The surface this antibody Fv covers is mostly helical, a patchwork of acidic, polar and aromatic side chains bordered by loops and the tip of the N-terminus. It belongs to a pyrin domain-containing protein from Characoidei fish.

The target sequence: MNIYSDYYTALEELNAEELKRFQWHLVQGVLDGKPPMAKVKVEGVSLDETVTQLMQFYDDKVAVNVTMTALRRMNQNQLARQLDQVLISGNGPPSSPSVTCNP

The starting Fv: VH: EVQLQQSGPELVKPGASVKMSCKASGYTFTNSYMHWVKQKPGQGLEWIGYIDPDNGRTKYNEKFKGKATLTSDKSSSTAYMELSSLTSEDSAVYYCARSSKEAYWGQGTLVTVSA VL: DIVMTQSPATLSVTPGDRVSLSCRASQSIRLLLHWYRQKSHESPRLLIKYATTLASGIPSRFSGSGSGSDFTLSINSVEPEDVGVYYCQNLYGPSYTFGSGTKLEIK

Predicted starting complex, target first:
């Protein structure tokens, strides 16, 4: 079970140039303490394959954080917000952001 | 090894509520969403929703809004589902399933709603 | 919601047969489909990820094909342990709907 489609829907708005930049960030590494993706896995591949490789390489929640961080570094802050909203648009309780993340 | 241990079977009356648990081990609980799935006896699978265990946010199948409530406790690495206003249509096995690159399912919790 | 239609509902076979199970989505879901097998009194087990990728620990007699709206699970030589119900699952969303299942039986 995973959340692949919520990802794909959010990232469909990237054009070819933006996809290449996104892939570049994945190779450089976006989260401290998490390995970057291998260049051979993501360079020059379609959006479908990029998302598939992401979800195979990281656990899904880590993949979300990597994706949102990469999008923000690209100044794609609107897409980062769209991804966050798609993944959290349910009926659950309000989140508490006070928890410090440590790798 | 990844393990999802679900709470035992429940026999409940119509109109009551039930809360079941899914205890995770063998991975970092907050790194994966937790999904819940319903299977009525002799029938197929229905996706209920998922929870982000890091912040408690959820996404529900519209059919289960108002019926199911998903929560989690990261200090005990346990996800919960509560079903309210039970009817015979709620009699099913309920599975928790880790959302990850490797799919892991709990053993299921049988809920039987009987007058 | 995306409707996942599986056929046939029941498939009775002899050990050693090659079989194909069909799953059709009501709209394109690209490659966003998983296949599961559920044996009697067990939880579902993932067989195929993303339409074509064999899951860890699954025998190579299983394979998946298709994209868009038409998908096939193949078993190239059925074994008695393969008895169970096979489900496809839509990963495109917004609800991650399952097909109704194909029951595989041994004659």
């Amino acid at each position: 079970m995973n959340i692949y489609s919520d990802y794909y829907t959010a990232l469909e708005e990237l054009n070819a140039e933006e996809l290449k930049r996104f892939q570049w960030h994945l190779v450089q590494g976006v989260l401290d303490g998490k390995p970057p993706m291998a260049k051979v896995k993501v360079e020059g591949v379609s959006l479908d394959e990029t998302v598939t490789q992401l979800m195979q390489f990281y656990d899904d929640k880590v993949a979300v954080n990597v994706t949102m961080t990469a999008l923000r570094r690209m100044n794609q802050n609107q897409l980062a917000r769209q991804l966050d909203q798609v993944l959290i648009s349910g009926n659950g309780p309000p989140s508490s952001p006070s928890v410090t993340c440590n790798p | 090894e990844v393990q999802l241990q679900q709470s035992g079977p429940e026999l409940v009356k119509p109109g009551a509520s039930v809360k079941m648990s899914c205890k995770a081990s063998g991975y970092t609980f907050t790194n994966s969403y937790m999904h819940w799935v319903k299977q009525k006896p002799g029938q197929g699978l229905e996706w209920i929703g998922y929870i982000d265990p890091d912040n408690g946010r959820t996404k529900y199948n519209e059919k289960f809004k108002g019926k199911a409530t998903l929560t989690s406790d990261k200090s005990s690495s346990t996800a919960y589902m509560e079903l309210s206003s039970l009817t015979s249509e709620d009699s099913a096995v309920y599975y928790c399933a880790r959302s990850s690159k490797e799919a892991y399912w709990g053993q299921g919790t049988l809920v039987t709603v009987s007058a | 919601d995306i409707v996942m239609t599986q056929s046939p509902a029941t498939l009775s076979v002899t050990p050693g047969d090659r079989v194909s199970l069909s799953c059709r989505a009501s709209q394109s879901i690209r490659l966003l489909l998983h296949w599961y097998r559920q044996k009697s009194h067990e939880s579902p087990r993932l067989l195929i990820k993303y339409a074509t990728t064999l899951a860890s620990g699954i025998p190579s007699r299983f394979s998946g094909s298709g994209s868009g709206s038409d998908f096939t699970l193949s078993i190239n030589s059925v074994e008695p342990e393969d008895v169970g119900v096979y489900y496809c699952q839509n990963l495109y969303g917004p609800s991650y709907t399952f097909g109704s299942g194909t029951k595989l039986e041994i004659k």

Every structure and outcome here is computed at the binding interface, not measured. Residues are numbered sequentially along each chain. Each mutant is built on and compared with the template, meaning the best design so far.

## Heavy-chain Asp54Gly

What would you expect heavy-chain Asp54Gly to do to binding? Probably nothing, the prediction says. Asp54, in CDR-H2, forms a salt bridge with target Lys61, which glycine only grazes. Heavy-chain Asp52 still pairs with that lysine, and the heavy-chain Thr30 backbone gains a hydrogen bond to it, which may cover the loss. The template keeps Asp54.

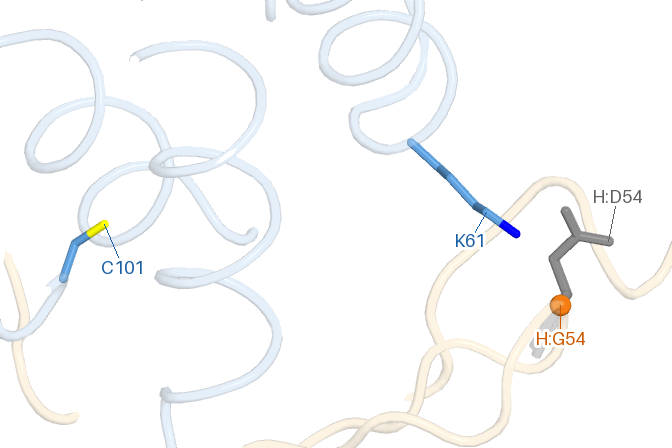
Heavy-chain Asp54Gly near target Lys61, with the old side chain in gray, the new in orange and target residues in blue. Dashes in these pictures mark polar contacts in a single prediction; the text follows the consensus of the predictions, so the two can differ.

## Heavy-chain Tyr33His

Does heavy-chain Tyr33His retain less predicted affinity than the template? No, about the same. Tyr33, in CDR-H1, rests against target Ile3, Asp60 and Lys61. Histidine's smaller ring keeps that packing and adds hydrogen bonding to Asp60, though bonds to the backbones of target Leu87 and Ser5 disappear elsewhere. Tyrosine stays.

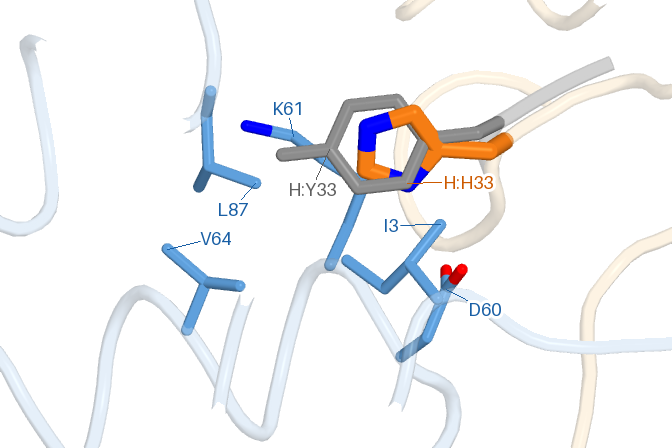
Heavy-chain Tyr33His with target Ile3, Asp60, Lys61, Val64 and Leu87.

## Heavy-chain Ser100Asp

Is modelled binding up, down or flat after heavy-chain Ser100Asp? Flat. Ser100, in CDR-H3, bonds backbone to backbone with target Met1. Aspartate preserves this, packs against Met1 and target Asn2, and hydrogen-bonds to the latter. Meanwhile heavy-chain Lys101 trades target Gln56 for Phe57 and Tyr58. The reshuffle is not adopted.

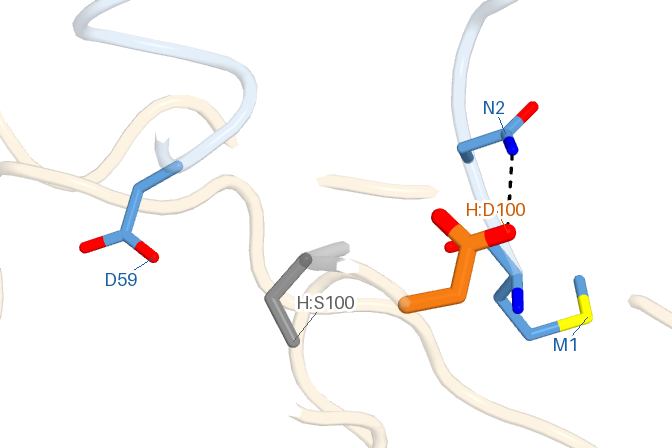
Heavy-chain Ser100Asp with target Met1, Asn2 and Asp59.

## Light-chain Leu91Phe

Is light-chain Leu91Phe enhancing, neutral or detrimental for predicted affinity? Neutral. Leu91, in CDR-L3, hydrogen-bonds to target Ser5 through its backbone. Phenylalanine gives that up and leans on target Asn2, while light-chain Tyr50 loses its packing on target Tyr4. The extra bulk seems only to exchange contacts, and leucine remains.

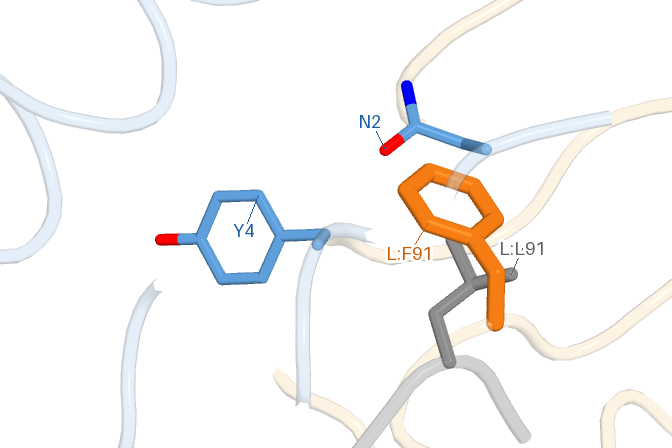
Light-chain Leu91Phe with target Asn2 and Tyr4.

## Heavy-chain Tyr50Trp

How should heavy-chain Tyr50Trp affect binding strength? Probably very little, by the computation. Tyr50, in CDR-H2, packs against target Ile3 and hydrogen-bonds to target Asp6 and the Leu87 backbone. Tryptophan lacks the hydroxyl and makes no lasting contact. The contacts don't explain why this costs so little. The template is unchanged.

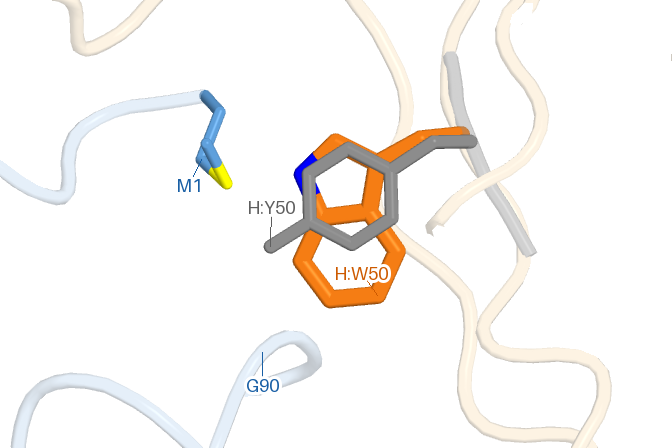
Heavy-chain Tyr50Trp with target Met1 and Gly90, the old binder overlaid on the new pose.

## Heavy-chain Ser100Tyr

Is heavy-chain Ser100Tyr expected to hold less affinity than the template? No, much the same. Tyrosine abandons serine's backbone bond to target Met1, instead packing against and hydrogen-bonding to target Asp59. But heavy-chain Arg98 loses its salt bridge to that aspartate, and heavy-chain Lys59 its bridge to target Asp6. Gains and losses plausibly cancel, and serine stays.

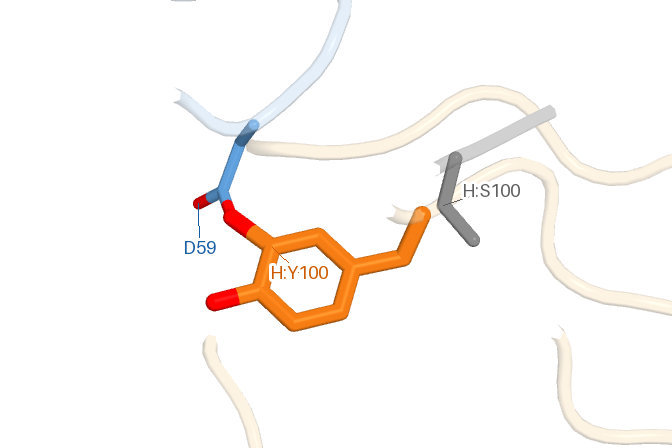
Heavy-chain Ser100Tyr beside target Asp59.

## Light-chain Leu91Val

Up, down or flat: predicted binding after light-chain Leu91Val? Flat. Leucine's backbone bonding to target Ser5 goes, and the shorter valine merely brushes target Asn2 and Tyr4. With both a larger and a smaller hydrophobic residue tolerated, this position appears not to need an exact fit. The template keeps leucine.

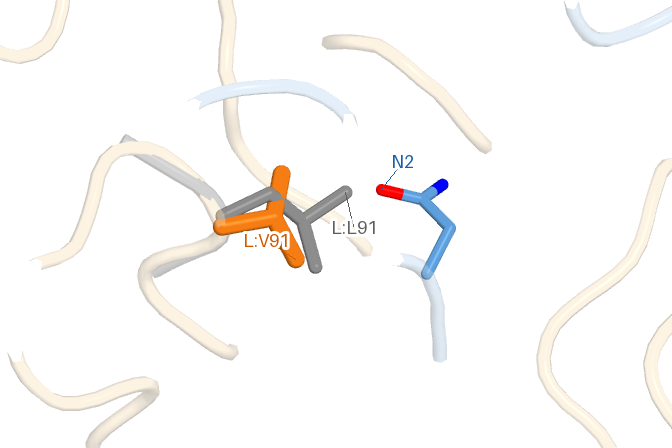
Light-chain Leu91Val beside target Asn2.

## Heavy-chain Thr58Glu

Would you class heavy-chain Thr58Glu as enhancing, neutral or detrimental? Enhancing, in the prediction. Thr58, in CDR-H2, bonds backbone to backbone with target Gly90, whereas glutamate just skims target Asn91. Hydrogen bonds to target Asp6 and Met1 also vanish elsewhere, so the contacts don't account for the gain. This mutant becomes the template, and some of its other contacts differ from the start.

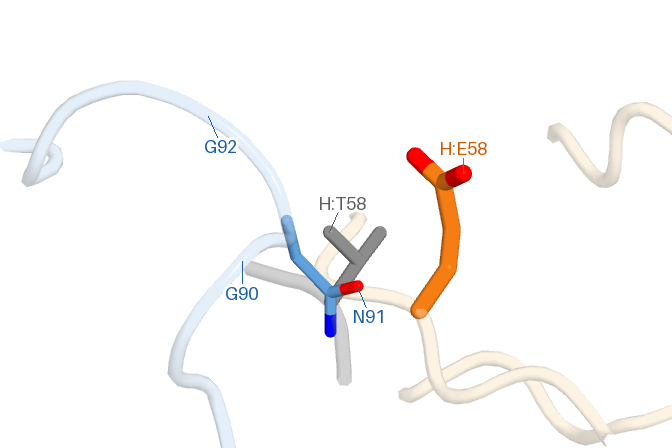
Heavy-chain Thr58Glu with target Gly90, Asn91 and Gly92.

## Heavy-chain Tyr33Lys

What would you expect from heavy-chain Tyr33Lys? Probably much weaker binding, according to the model. Tyr33 now lies against target Ile3, Asp60, Lys61 and Val64, its backbone bonded to Asp60. With lysine, the Fv cannot be placed on the target with confidence. Since histidine was tolerated, the site may need a flat ring, or may resist a positive charge beside target Lys61. Tyrosine is retained.

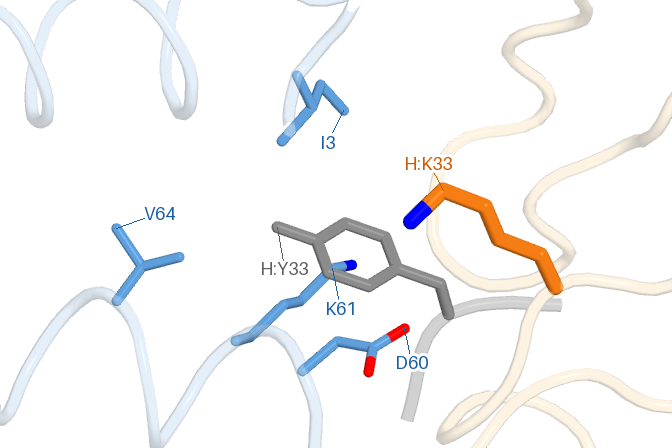
Heavy-chain Tyr33Lys with target Ile3, Asp60, Lys61 and Val64.

## Heavy-chain Ser99Lys

Does heavy-chain Ser99Lys lose computed affinity relative to the template? No, it retains about the same. Ser99, in CDR-H3, hydrogen-bonds to target Asp60. Lysine could in principle form a salt bridge there, but it only grazes Asp60 and target Tyr4. Bonds gained elsewhere, to target Lys61 and Asn2, may compensate. The mutation is not kept.

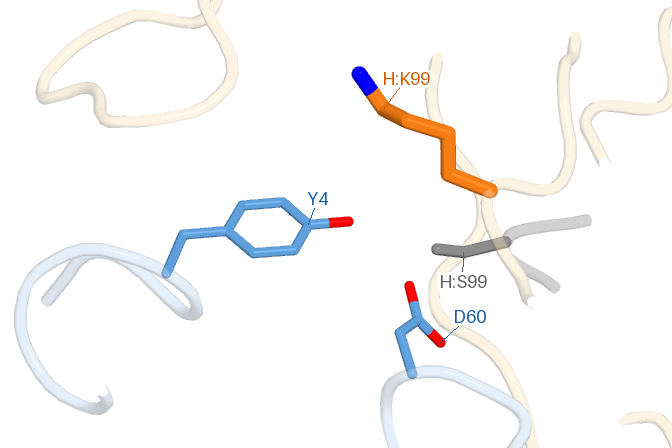
Heavy-chain Ser99Lys with target Tyr4 and Asp60.

## Heavy-chain Ser100Pro

Does predicted binding rise, fall or stay flat with heavy-chain Ser100Pro? It stays flat. In this template serine hardly reaches target Asp59, and proline makes equally faint contact with target Tyr4. Aspartate, tyrosine and now rigid proline all pass, suggesting a permissive position. Serine remains.

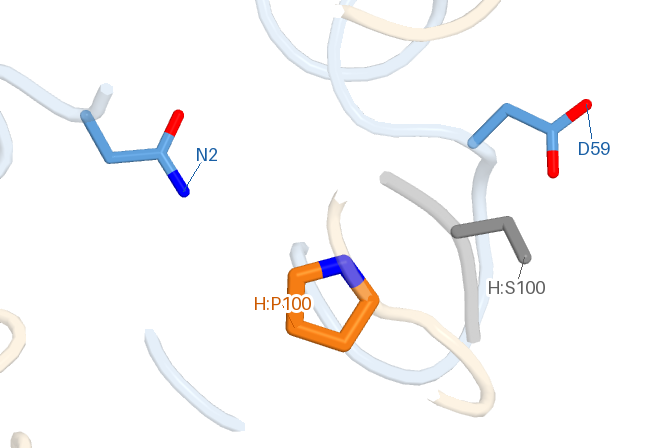
Heavy-chain Ser100Pro with target Asn2 and Asp59.

## Light-chain Pro94Thr

Is the modelled effect of light-chain Pro94Thr enhancing, neutral or detrimental? Neutral. The backbone of Pro94, in CDR-L3, hydrogen-bonds to target Asn2, while threonine has no persistent contact. That bond, near the end of the target chain, seems to contribute little. The template keeps proline.

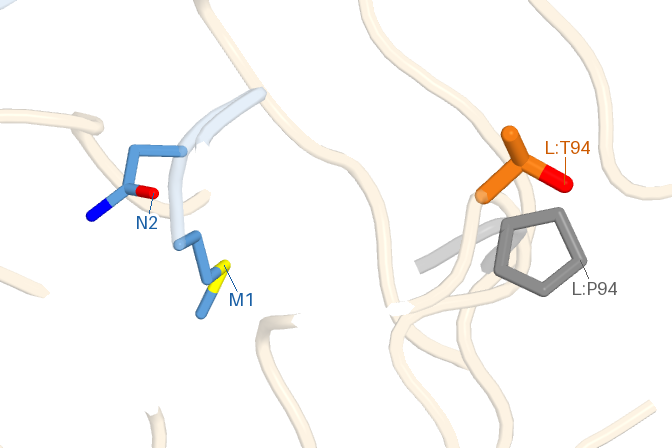
Light-chain Pro94Thr with target Met1 and Asn2.

## Heavy-chain Lys101Thr

What might heavy-chain Lys101Thr do to predicted binding strength? Probably nothing. Lys101, in CDR-H3, packs against target Gln56. Threonine keeps that contact and adds target Phe57 and Tyr58. The positive charge looks dispensable, yet the broader packing brings no clear benefit, so lysine stays.

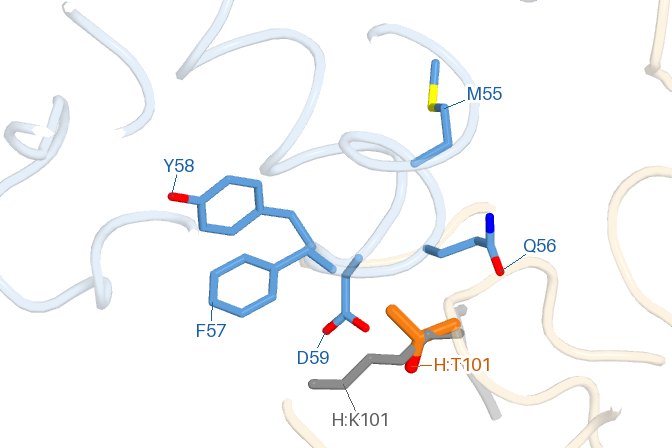
Heavy-chain Lys101Thr with target Met55 through Asp59.

## Light-chain Ile29Val

Does light-chain Ile29Val retain less predicted affinity than the template? No, it holds more. Neither residue at this CDR-L1 position stays in touch with the target, so contacts offer no explanation. Trimming a methyl group might subtly adjust the loop carrying light-chain Arg30, but that is conjecture. Valine joins the template.

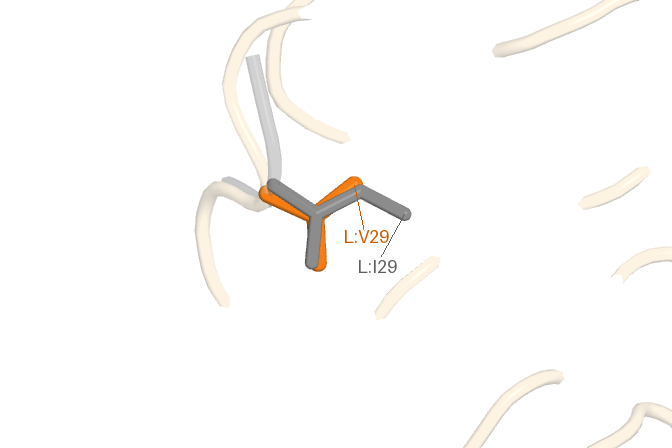
Light-chain Ile29Val, with no target residue close enough to be drawn.

## Heavy-chain Ser99Phe

Up, down or flat: computed binding after heavy-chain Ser99Phe? Up. Serine by now scarcely meets target Asp60, and phenylalanine makes no stable target contact. Its neighbors gain, however: heavy-chain Ser32 hydrogen-bonds to Asp60, Ser100 packs against it, and Tyr33 bonds to the target Leu87 backbone, although heavy-chain Arg57 leaves target Ile88. The ring may brace the loops in a way flexible lysine does not. This mutation is kept.

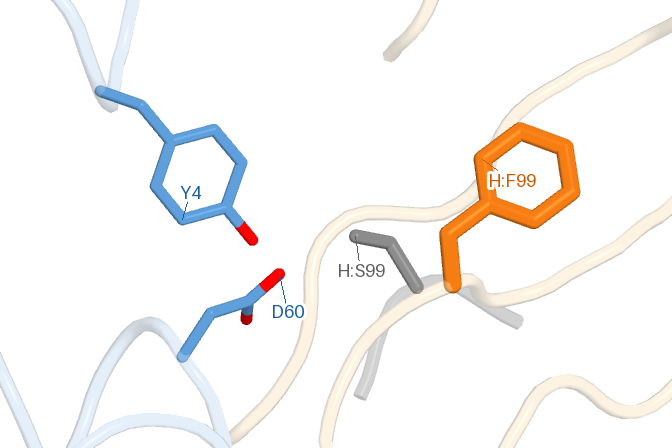
Heavy-chain Ser99Phe with target Tyr4 and Asp60.

## What the target asks of a binder

The best design carries heavy-chain Thr58Glu + Ser99Phe and light-chain Ile29Val. Its predicted binding is far better than the starting Fv's, with moderate confidence in the modelled interface.

Its sequence: VH: EVQLQQSGPELVKPGASVKMSCKASGYTFTNSYMHWVKQKPGQGLEWIGYIDPDNGREKYNEKFKGKATLTSDKSSSTAYMELSSLTSEDSAVYYCARFSKEAYWGQGTLVTVSA VL: DIVMTQSPATLSVTPGDRVSLSCRASQSVRLLLHWYRQKSHESPRLLIKYATTLASGIPSRFSGSGSGSDFTLSINSVEPEDVGVYYCQNLYGPSYTFGSGTKLEIK

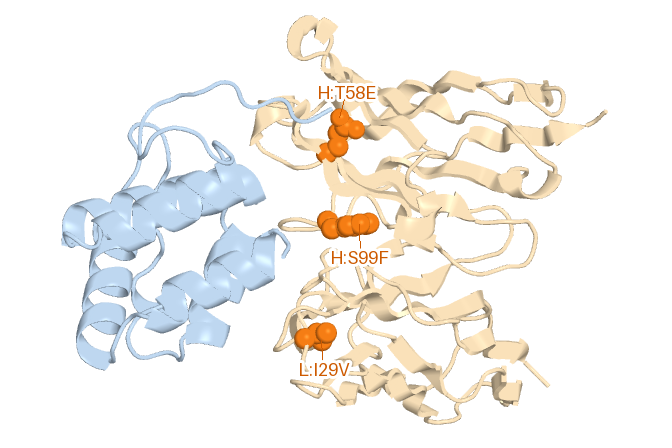
The final complex, with the target in pale blue, the binder in pale orange and the changed side chains as orange spheres.

The predictions favor a ring at heavy-chain 33, lying across target Ile3, Asp60 and Lys61. Complementary charges surround it: heavy-chain Asp52 and Asp54 meet target Lys61, though Asp54 is expendable, and heavy-chain Arg98 meets target Asp59. Light-chain Arg30 pairs with target Glu12 and Asp48, while light-chain Leu32, Tyr50, Tyr92 and Tyr96 supply hydrophobic and aromatic packing along the helices. Apart from Tyr33 and Asp54, these roles rest on modelled contacts alone.

The predicted gains come from residues with little or no direct contact: glutamate at heavy-chain 58, phenylalanine at heavy-chain 99 and valine at light-chain 29. Heavy-chain 50, 100 and 101 and light-chain 91 and 94 tolerate the substitutions tried, and extra contacts there bring no clear reward. The one change the predictions firmly argue against is lysine in place of the ring at heavy-chain 33.